The starting design is a 72-residue helical minibinder that sets its third and fourth helices against a DUF1573 domain-containing protein from Bacteroidales. Nothing here has been tested at the bench: the structures and all changes in binding are computed predictions.

The target sequence, which may be a single domain of the protein, is: MPMQAARKLTKISFDKLTYDFGTIYEKDGNATCTFRFVNEGKTPLVILRAQASCGCTVPSYPEYPIAPGDTAEMKVEYRTRHRPGEFSKYIFVYSNTKPDRTTLQIKGVVIPDNGGNSTKPSTRNYRSGELRTRTVSE

The starting binder is: GRYLSAREFYRALIRKLGLKSRAELEALFAEQEKEMSPDMRRAFERMLRRVRREARERERHVRLFAEAFLLP

Backbone model:
Amino acid sequence: MPMQAARKLTKISFDKLTYDFGTIYEKDGNATCTFRFVNEGKTPLVILRAQASCGCTVPSYPEYPIAPGDTAEMKVEYRTRHRPGEFSKYIFVYSNTKPDRTTLQIKGVVIPDNGGNSTKPSTRNYRSGELRTRTVSE
Amino acid sequence: GRYLSAREFYRALIRKLGLKSRAELEALFAEQEKEMSPDMRRAFERMLRRVRREARERERHVRLFAEAFLLP
């Protein structure tokens, strides 16, 4: 299928293939990381597309050819909302290279905003209204 | 910074490729697109529409585009 796209091939090399976010928090919003890569070949490098295994994972990349010897960045955003717990997601990067697909991985653990409801209220109220003591005075 | 217009980009491509006219350039586009995979064709069309490079990088951008999509 991509045989016609392979007329001119170059070489792509990433600084890493896996990024571990470690422990991140839903309340902190989306998490981002960067995969840097270089065109190590002799012809222009084209990133044809980047496909994530999950809509929660949003890659962005240069939408123009990258000269031999030049570096560039693939930025990846992980959307943490409503996704507590461990995650491992893949990004498939397609390019005019051999192999034509590079697999990147992001992973980590998302701590839920509400403690996953596993924490009983330790005081007079739930966390939603408890710890941020909202004074209903009058 | 100043960016290339589509017309400036086409004119530079015509000159770079040694063509005589826009019609010849468009014929080359059609010919090369037939050899492209679907992914490559989409990238070509996208990058052709997004000619947004500073004028001082015009020749570099034109060269890279031609080498990626139009030259053997």

On helix 3, the binder's D39 and M40 lie against the target's L48, and D39 forms a salt bridge with the target's R49, which also has the like-charged binder R42 nearby. Farther along, the binder's R46 and R50 pair with the target's E63, while M47 rests on the target's V46, E63, Y64 and P65.

On helix 4, the binder's L64, A68 and F69 cover a largely nonpolar patch made of the target's P44, V46, P65 and A67. The binder's E67 leans on P44 and makes a backbone hydrogen bond to the target's K8, and its R60 pairs with the target's D70. Each design below is compared with the current lead, initially this starting sequence.

## Design 1: P72Q

P72Q is predicted to bind more weakly than the starting design. The binder's last residue only grazes the target's K8 as proline, and R7 and K8 as glutamine. The larger changes are elsewhere: the binder's H61 and F65 pick up the target's Y64, but E67 loses its backbone hydrogen bond to K8. A more flexible tail may hold that end of the interface less well.

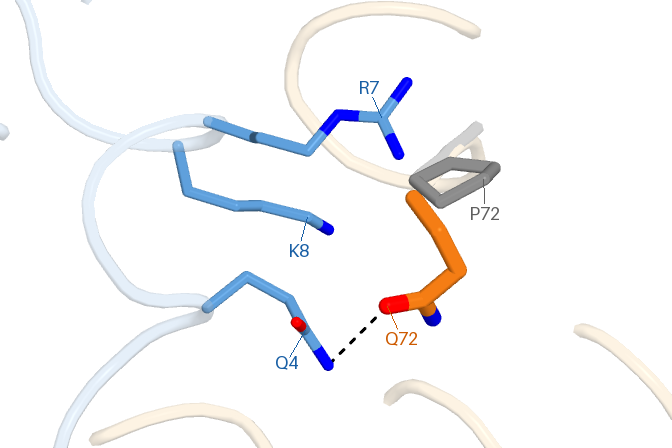
P72Q near the target's Q4, R7 and K8, with the old side chain in gray, the new one in orange and target residues in blue. The close-ups each come from a single predicted structure, whose polar contacts are dashed; the description keeps to bonds found in a majority of the models.

## Design 2: E67W

The mutation E67W is predicted to diminish binding. In the current lead, this helix 4 glutamate touches the target's P44 and makes the backbone hydrogen bond to K8. The tryptophan variant cannot be placed reliably on the target, so its contacts are unknown. A bulky indole may fit poorly here, and it gives up a negative charge near a lysine.

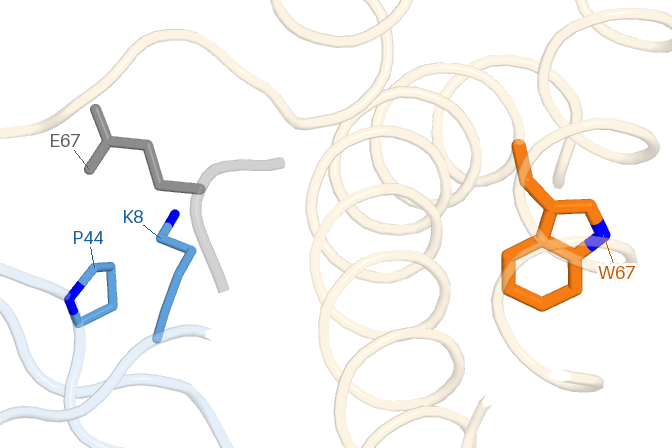
E67W overlaid on the earlier design's pose, with the target's K8 and P44.

## Design 3: E67F

With E67F, the binder is predicted to bind much more weakly. Again the model settles on no trustworthy arrangement to replace the glutamate's contacts with the target's K8 and P44. Phenylalanine is smaller than tryptophan yet fares worse, so bulk alone is an incomplete explanation. Together, the results suggest that this site prefers a flexible, acidic side chain to an aromatic ring.

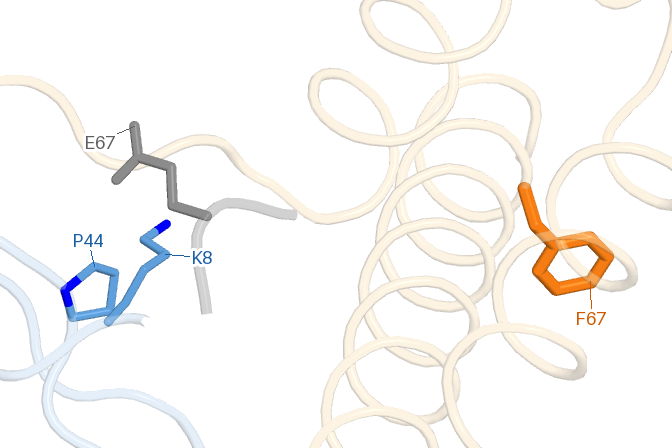
E67F superimposed on the earlier pose, beside the target's K8 and P44.

## Design 4: L64E

L64E is predicted to diminish binding sharply. The binder's leucine sits among the target's P44, P65 and A67, whose side chains offer nothing to pair with a charge. The variant's pose is too uncertain to read, but the likely cost is twofold: hydrophobic contact is lost, and a carboxylate would have to shed water against a nonpolar surface.

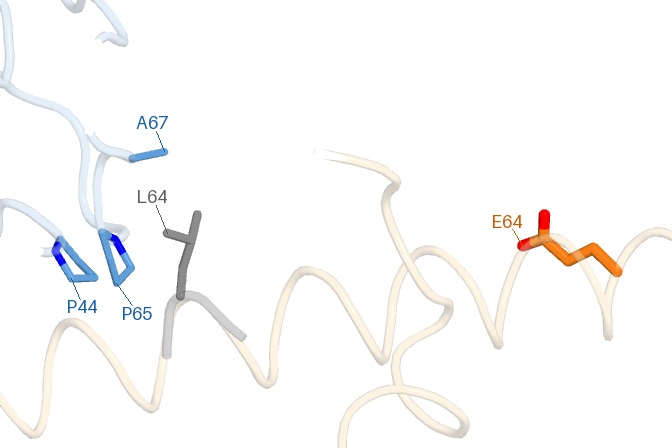
L64E placed on the earlier design's pose, facing the target's P44, P65 and A67.

## Design 5: F65M

Changing the next helix 4 residue, F65M, gives a design predicted to bind more weakly. The phenylalanine only brushes the target's P65, and the methionine version yields no dependable complex. So light a contact does not explain the loss, although the ring might help support the binder's own fold.

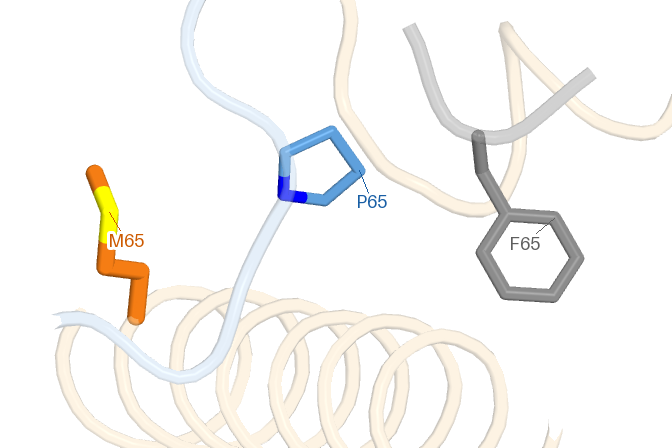
F65M overlaid on the earlier pose, near the target's P65.

## Design 6: E35H

E35H is predicted to boost binding. On helix 2, the glutamate makes only glancing contact with the target's Q4, whereas histidine settles against it. A flat, mostly neutral ring plausibly suits the glutamine's amide better. The gain comes even though the salt bridge between the binder's R60 and the target's D70 disappears, and E35H becomes the current lead.

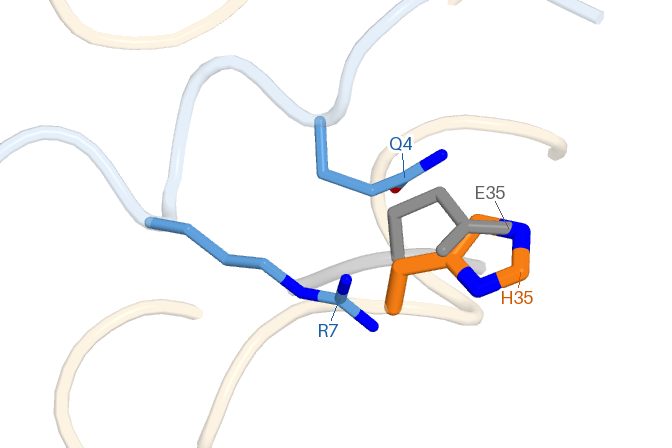
E35H beside the target's Q4 and R7.

## Design 7: A55G

Adding A55G gives a binder predicted to bind more tightly still. Position 55 is in the loop between helices 3 and 4, and neither residue keeps contact with the target. Elsewhere, the binder's M47 gains contact with the target's V46 and the R60 bridge to D70 returns, while the binder's M36 and P72 come away from the target's A6 and M3, respectively.

Glycine allows backbone angles that alanine disfavors, so it may let the helices seat a little differently. The current lead is now E35H+A55G.

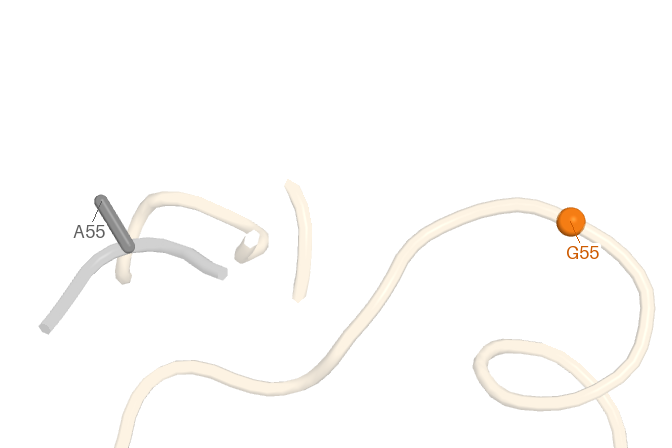
A55G with the old binder laid onto the new pose, and no target residue close enough to be drawn.

## Design 8: E31D

Predicted binding is essentially unchanged by E31D. This helix 2 position has no lasting contact with the target as either acid, and the swap keeps the charge. A backbone hydrogen bond from the binder's H61 to the target's Y64 drops out at no evident cost. The mutation is not kept.

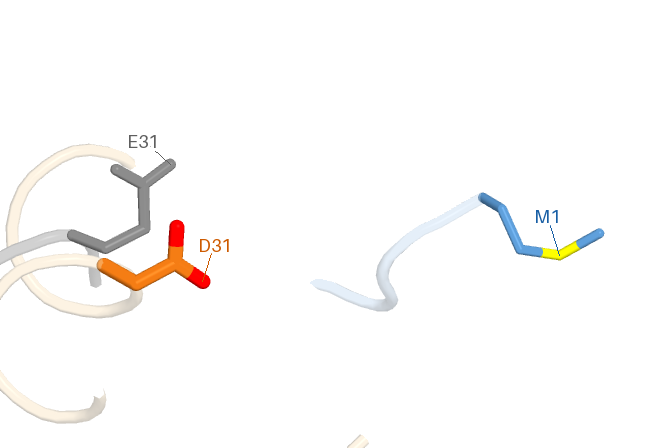
E31D, shown with the target's M1.

## Design 9: R46H

R46H is predicted to bind about as tightly as the current lead. The helix 3 arginine forms a salt bridge with the target's E63 and a hydrogen bond to the backbone of L48. Histidine gives up both, but lies against E63 and hydrogen bonds to it, which may be adequate compensation. The binder's H35 also firms up against the target's Q4, while H61 loses its backbone bond to Y64. Arginine stays.

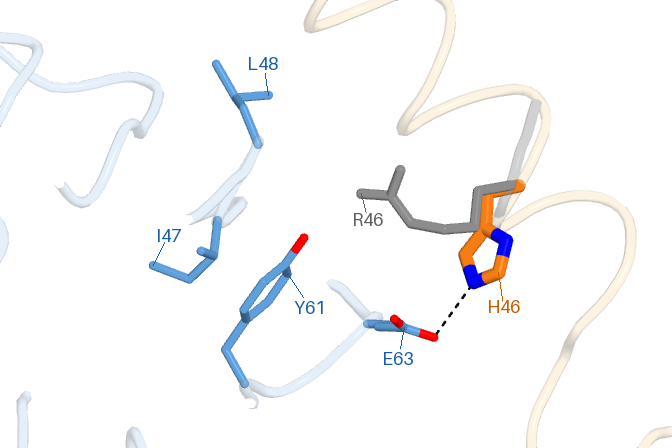
R46H among the target's I47, L48, Y61 and E63.

## Design 10: L64P

The L64P design is predicted to bind far more weakly. In the current lead, the leucine contacts the target's P44 and A67; with proline, no reliable binding mode emerges. Proline is nonpolar, but it lacks leucine's reach and the backbone NH that a helix needs. Taken with L64E, this suggests that the position calls for both a hydrophobic side chain and an intact helix.

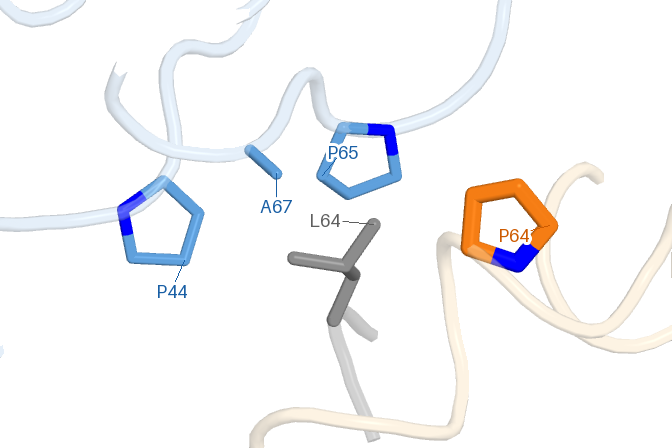
L64P superimposed on the earlier pose, with the target's P44, P65 and A67.

## Design 11: E57F

With E57F, the binder is predicted to bind more tightly. The glutamate, in the loop before helix 4, has no persistent partner on the target, but phenylalanine reaches the target's Y64. Laying a ring against a tyrosine buries nonpolar surface, and removing an acid near the target's E63 may help too.

The binder's M47 loses the target's V46 and H61 loses its backbone bond to Y64, apparently a price worth paying. The current lead becomes E35H+A55G+E57F.

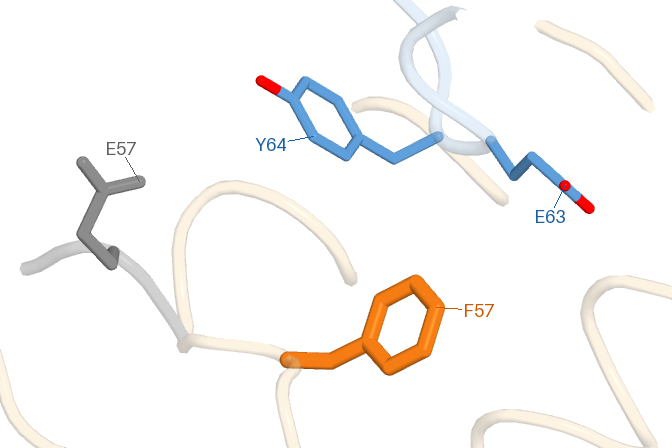
E57F with the old binder laid onto the new pose, next to the target's E63 and Y64.

## Design 12: R22E

R22E makes no appreciable difference to predicted binding. This helix 2 position is away from the target before and after the mutation, which probably explains why even a charge reversal goes unnoticed. The current lead is retained.

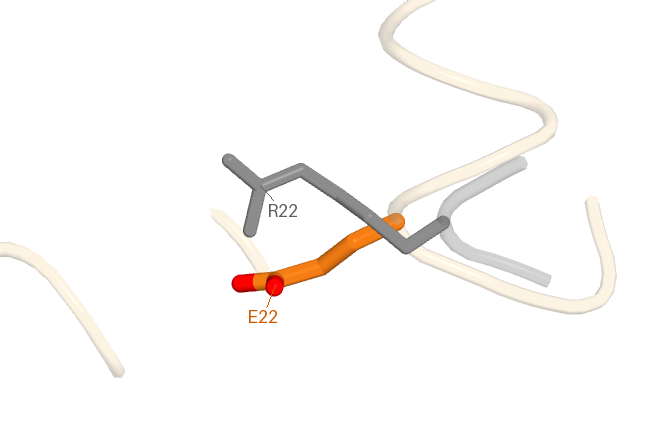
R22E, with no target residue near enough to show.

## Design 13: K16R

For K16R, the binding prediction stays about level. The swap keeps a positive charge on helix 1, where neither lysine nor arginine engages the target. It is not carried forward.

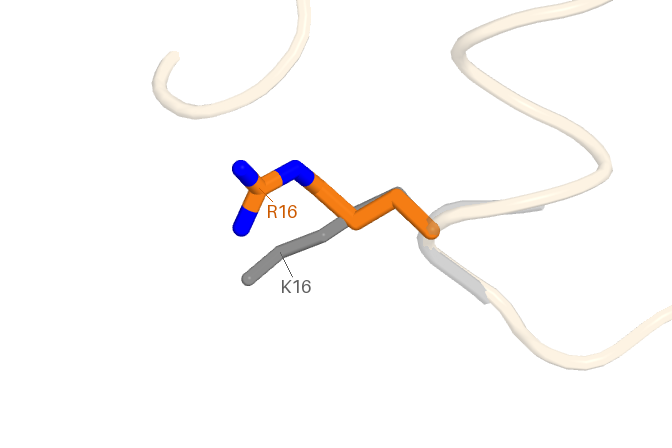
K16R, at a position with no target residue close enough to draw.

## Design 14: R50P

R50P is predicted to diminish binding. The helix 3 arginine, which began in a salt bridge with the target's E63, still rests against that residue in the current lead. Proline loses the contact and the complementary charge, and it may also disturb the helix.

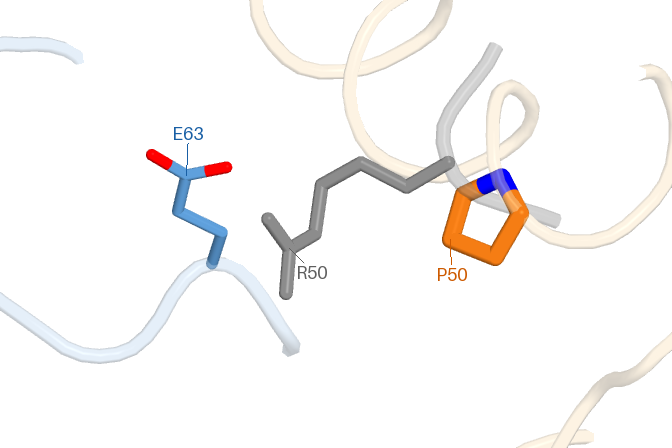
R50P opposite the target's E63.

## Design 15: R50Y

R50Y is also predicted to bind more weakly than the current lead. Tyrosine is large and fits a helix more easily than proline, yet it too fails to hold the target's E63. Helix disruption is therefore unlikely to be the whole story at this position. What both variants lack is a long, positively charged side chain beside the glutamate.

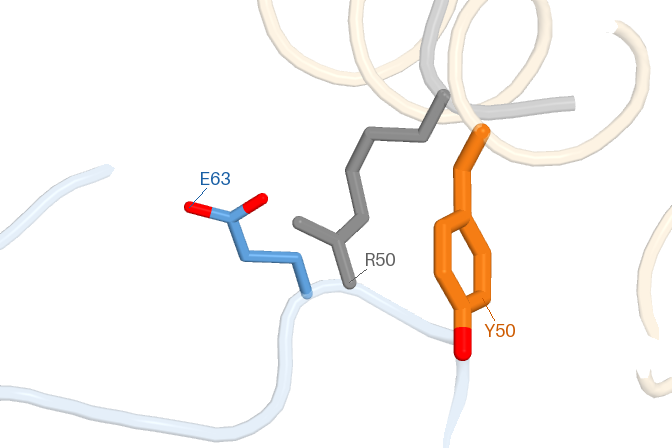
R50Y, drawn with the target's E63.

## Design 16: R46K

R46K leaves predicted binding roughly where it was. Lysine keeps the salt bridge to the target's E63 and lies along that residue, but drops arginine's hydrogen bond to the L48 backbone. The binder's M40 also gains contact with the target's A6. Since arginine, histidine and lysine perform alike, a polar link to E63 seems to be enough here. The current lead keeps its arginine.

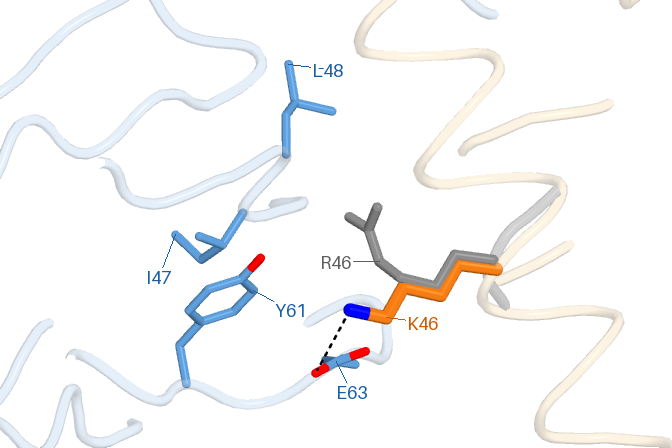
R46K surrounded by the target's I47, L48, Y61 and E63.

## Design 17: A68P

A68P is predicted to diminish binding severely. The small helix 4 alanine fits against the target's P44 and P65, whereas proline contacts P44 and V46. The changes spread well beyond the site: the binder's M40 leaves the target's L48, H61 leaves Y64, and E67 loses its backbone bond to K8. This pattern suggests a distorted helix that shifts the binder as a whole.

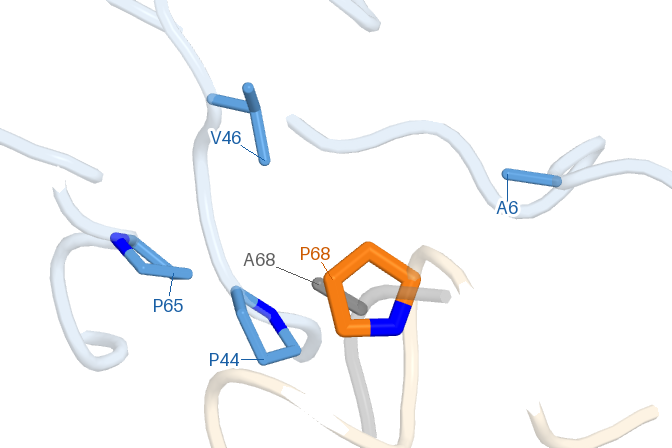
A68P with the target's A6, P44, V46 and P65.

## Design 18: Q32P

The Q32P variant is predicted to bind more weakly. The helix 2 glutamine skims the target's M3, Q4 and A5, and proline loses even that. The binder's M40 gains the target's N96, but A43 slips off L48. As the original contacts are so light, strain in helix 2 is a plausible cause, and the mutation is dropped.

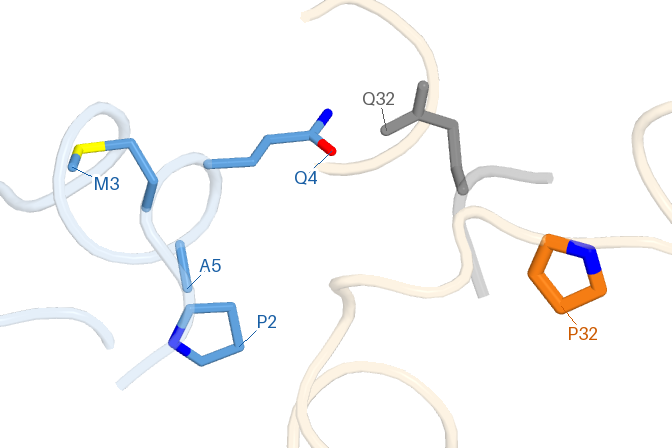
Q32P beside the target's P2, M3, Q4 and A5.

## The final design and what the target wants

The best design overall is E35H+A55G+E57F. It is predicted to bind much more tightly than the starting design, and its interface is modelled with confidence.

Its sequence is: GRYLSAREFYRALIRKLGLKSRAELEALFAEQEKHMSPDMRRAFERMLRRVRREGRFRERHVRLFAEAFLLP

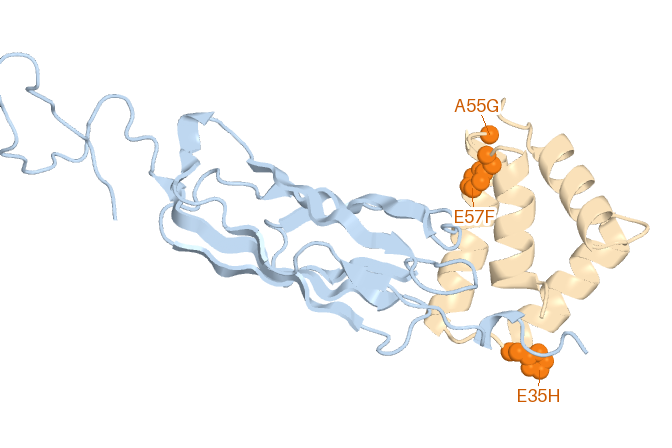
The final complex, with the target in pale blue, the binder in pale orange and the side chains that differ from the start as orange spheres.

The predictions favor an unbroken helix 4 presenting nonpolar side chains to the target's P44, V46, P65 and A67. That means leucine at binder position 64 and a small alanine at 68, with F69 covering V46, though F69 was never varied. Glutamate is preferred at binder position 67, beside the target's K8 and P44, and phenylalanine over methionine at 65.

On helix 3, the models favor partners for the target's E63: arginine at binder position 50, and arginine, lysine or histidine at 46. The binder's D39, M40 and A43 cover the target's L48, with D39 also pairing with R49, and M47 spans the target's E63 to P65. These contacts appear in the final complex, but their individual value is untested.

The predicted gains lie around that core: histidine at binder position 35 against the target's Q4, phenylalanine at 57 against the target's Y64, and glycine in the loop at 55. The swaps tried at binder positions 16, 22 and 31 matter little. The predictions argue against an acid at binder position 64, aromatic rings at 67 or 50, glutamine in place of the terminal proline, and proline within the helices that meet the target.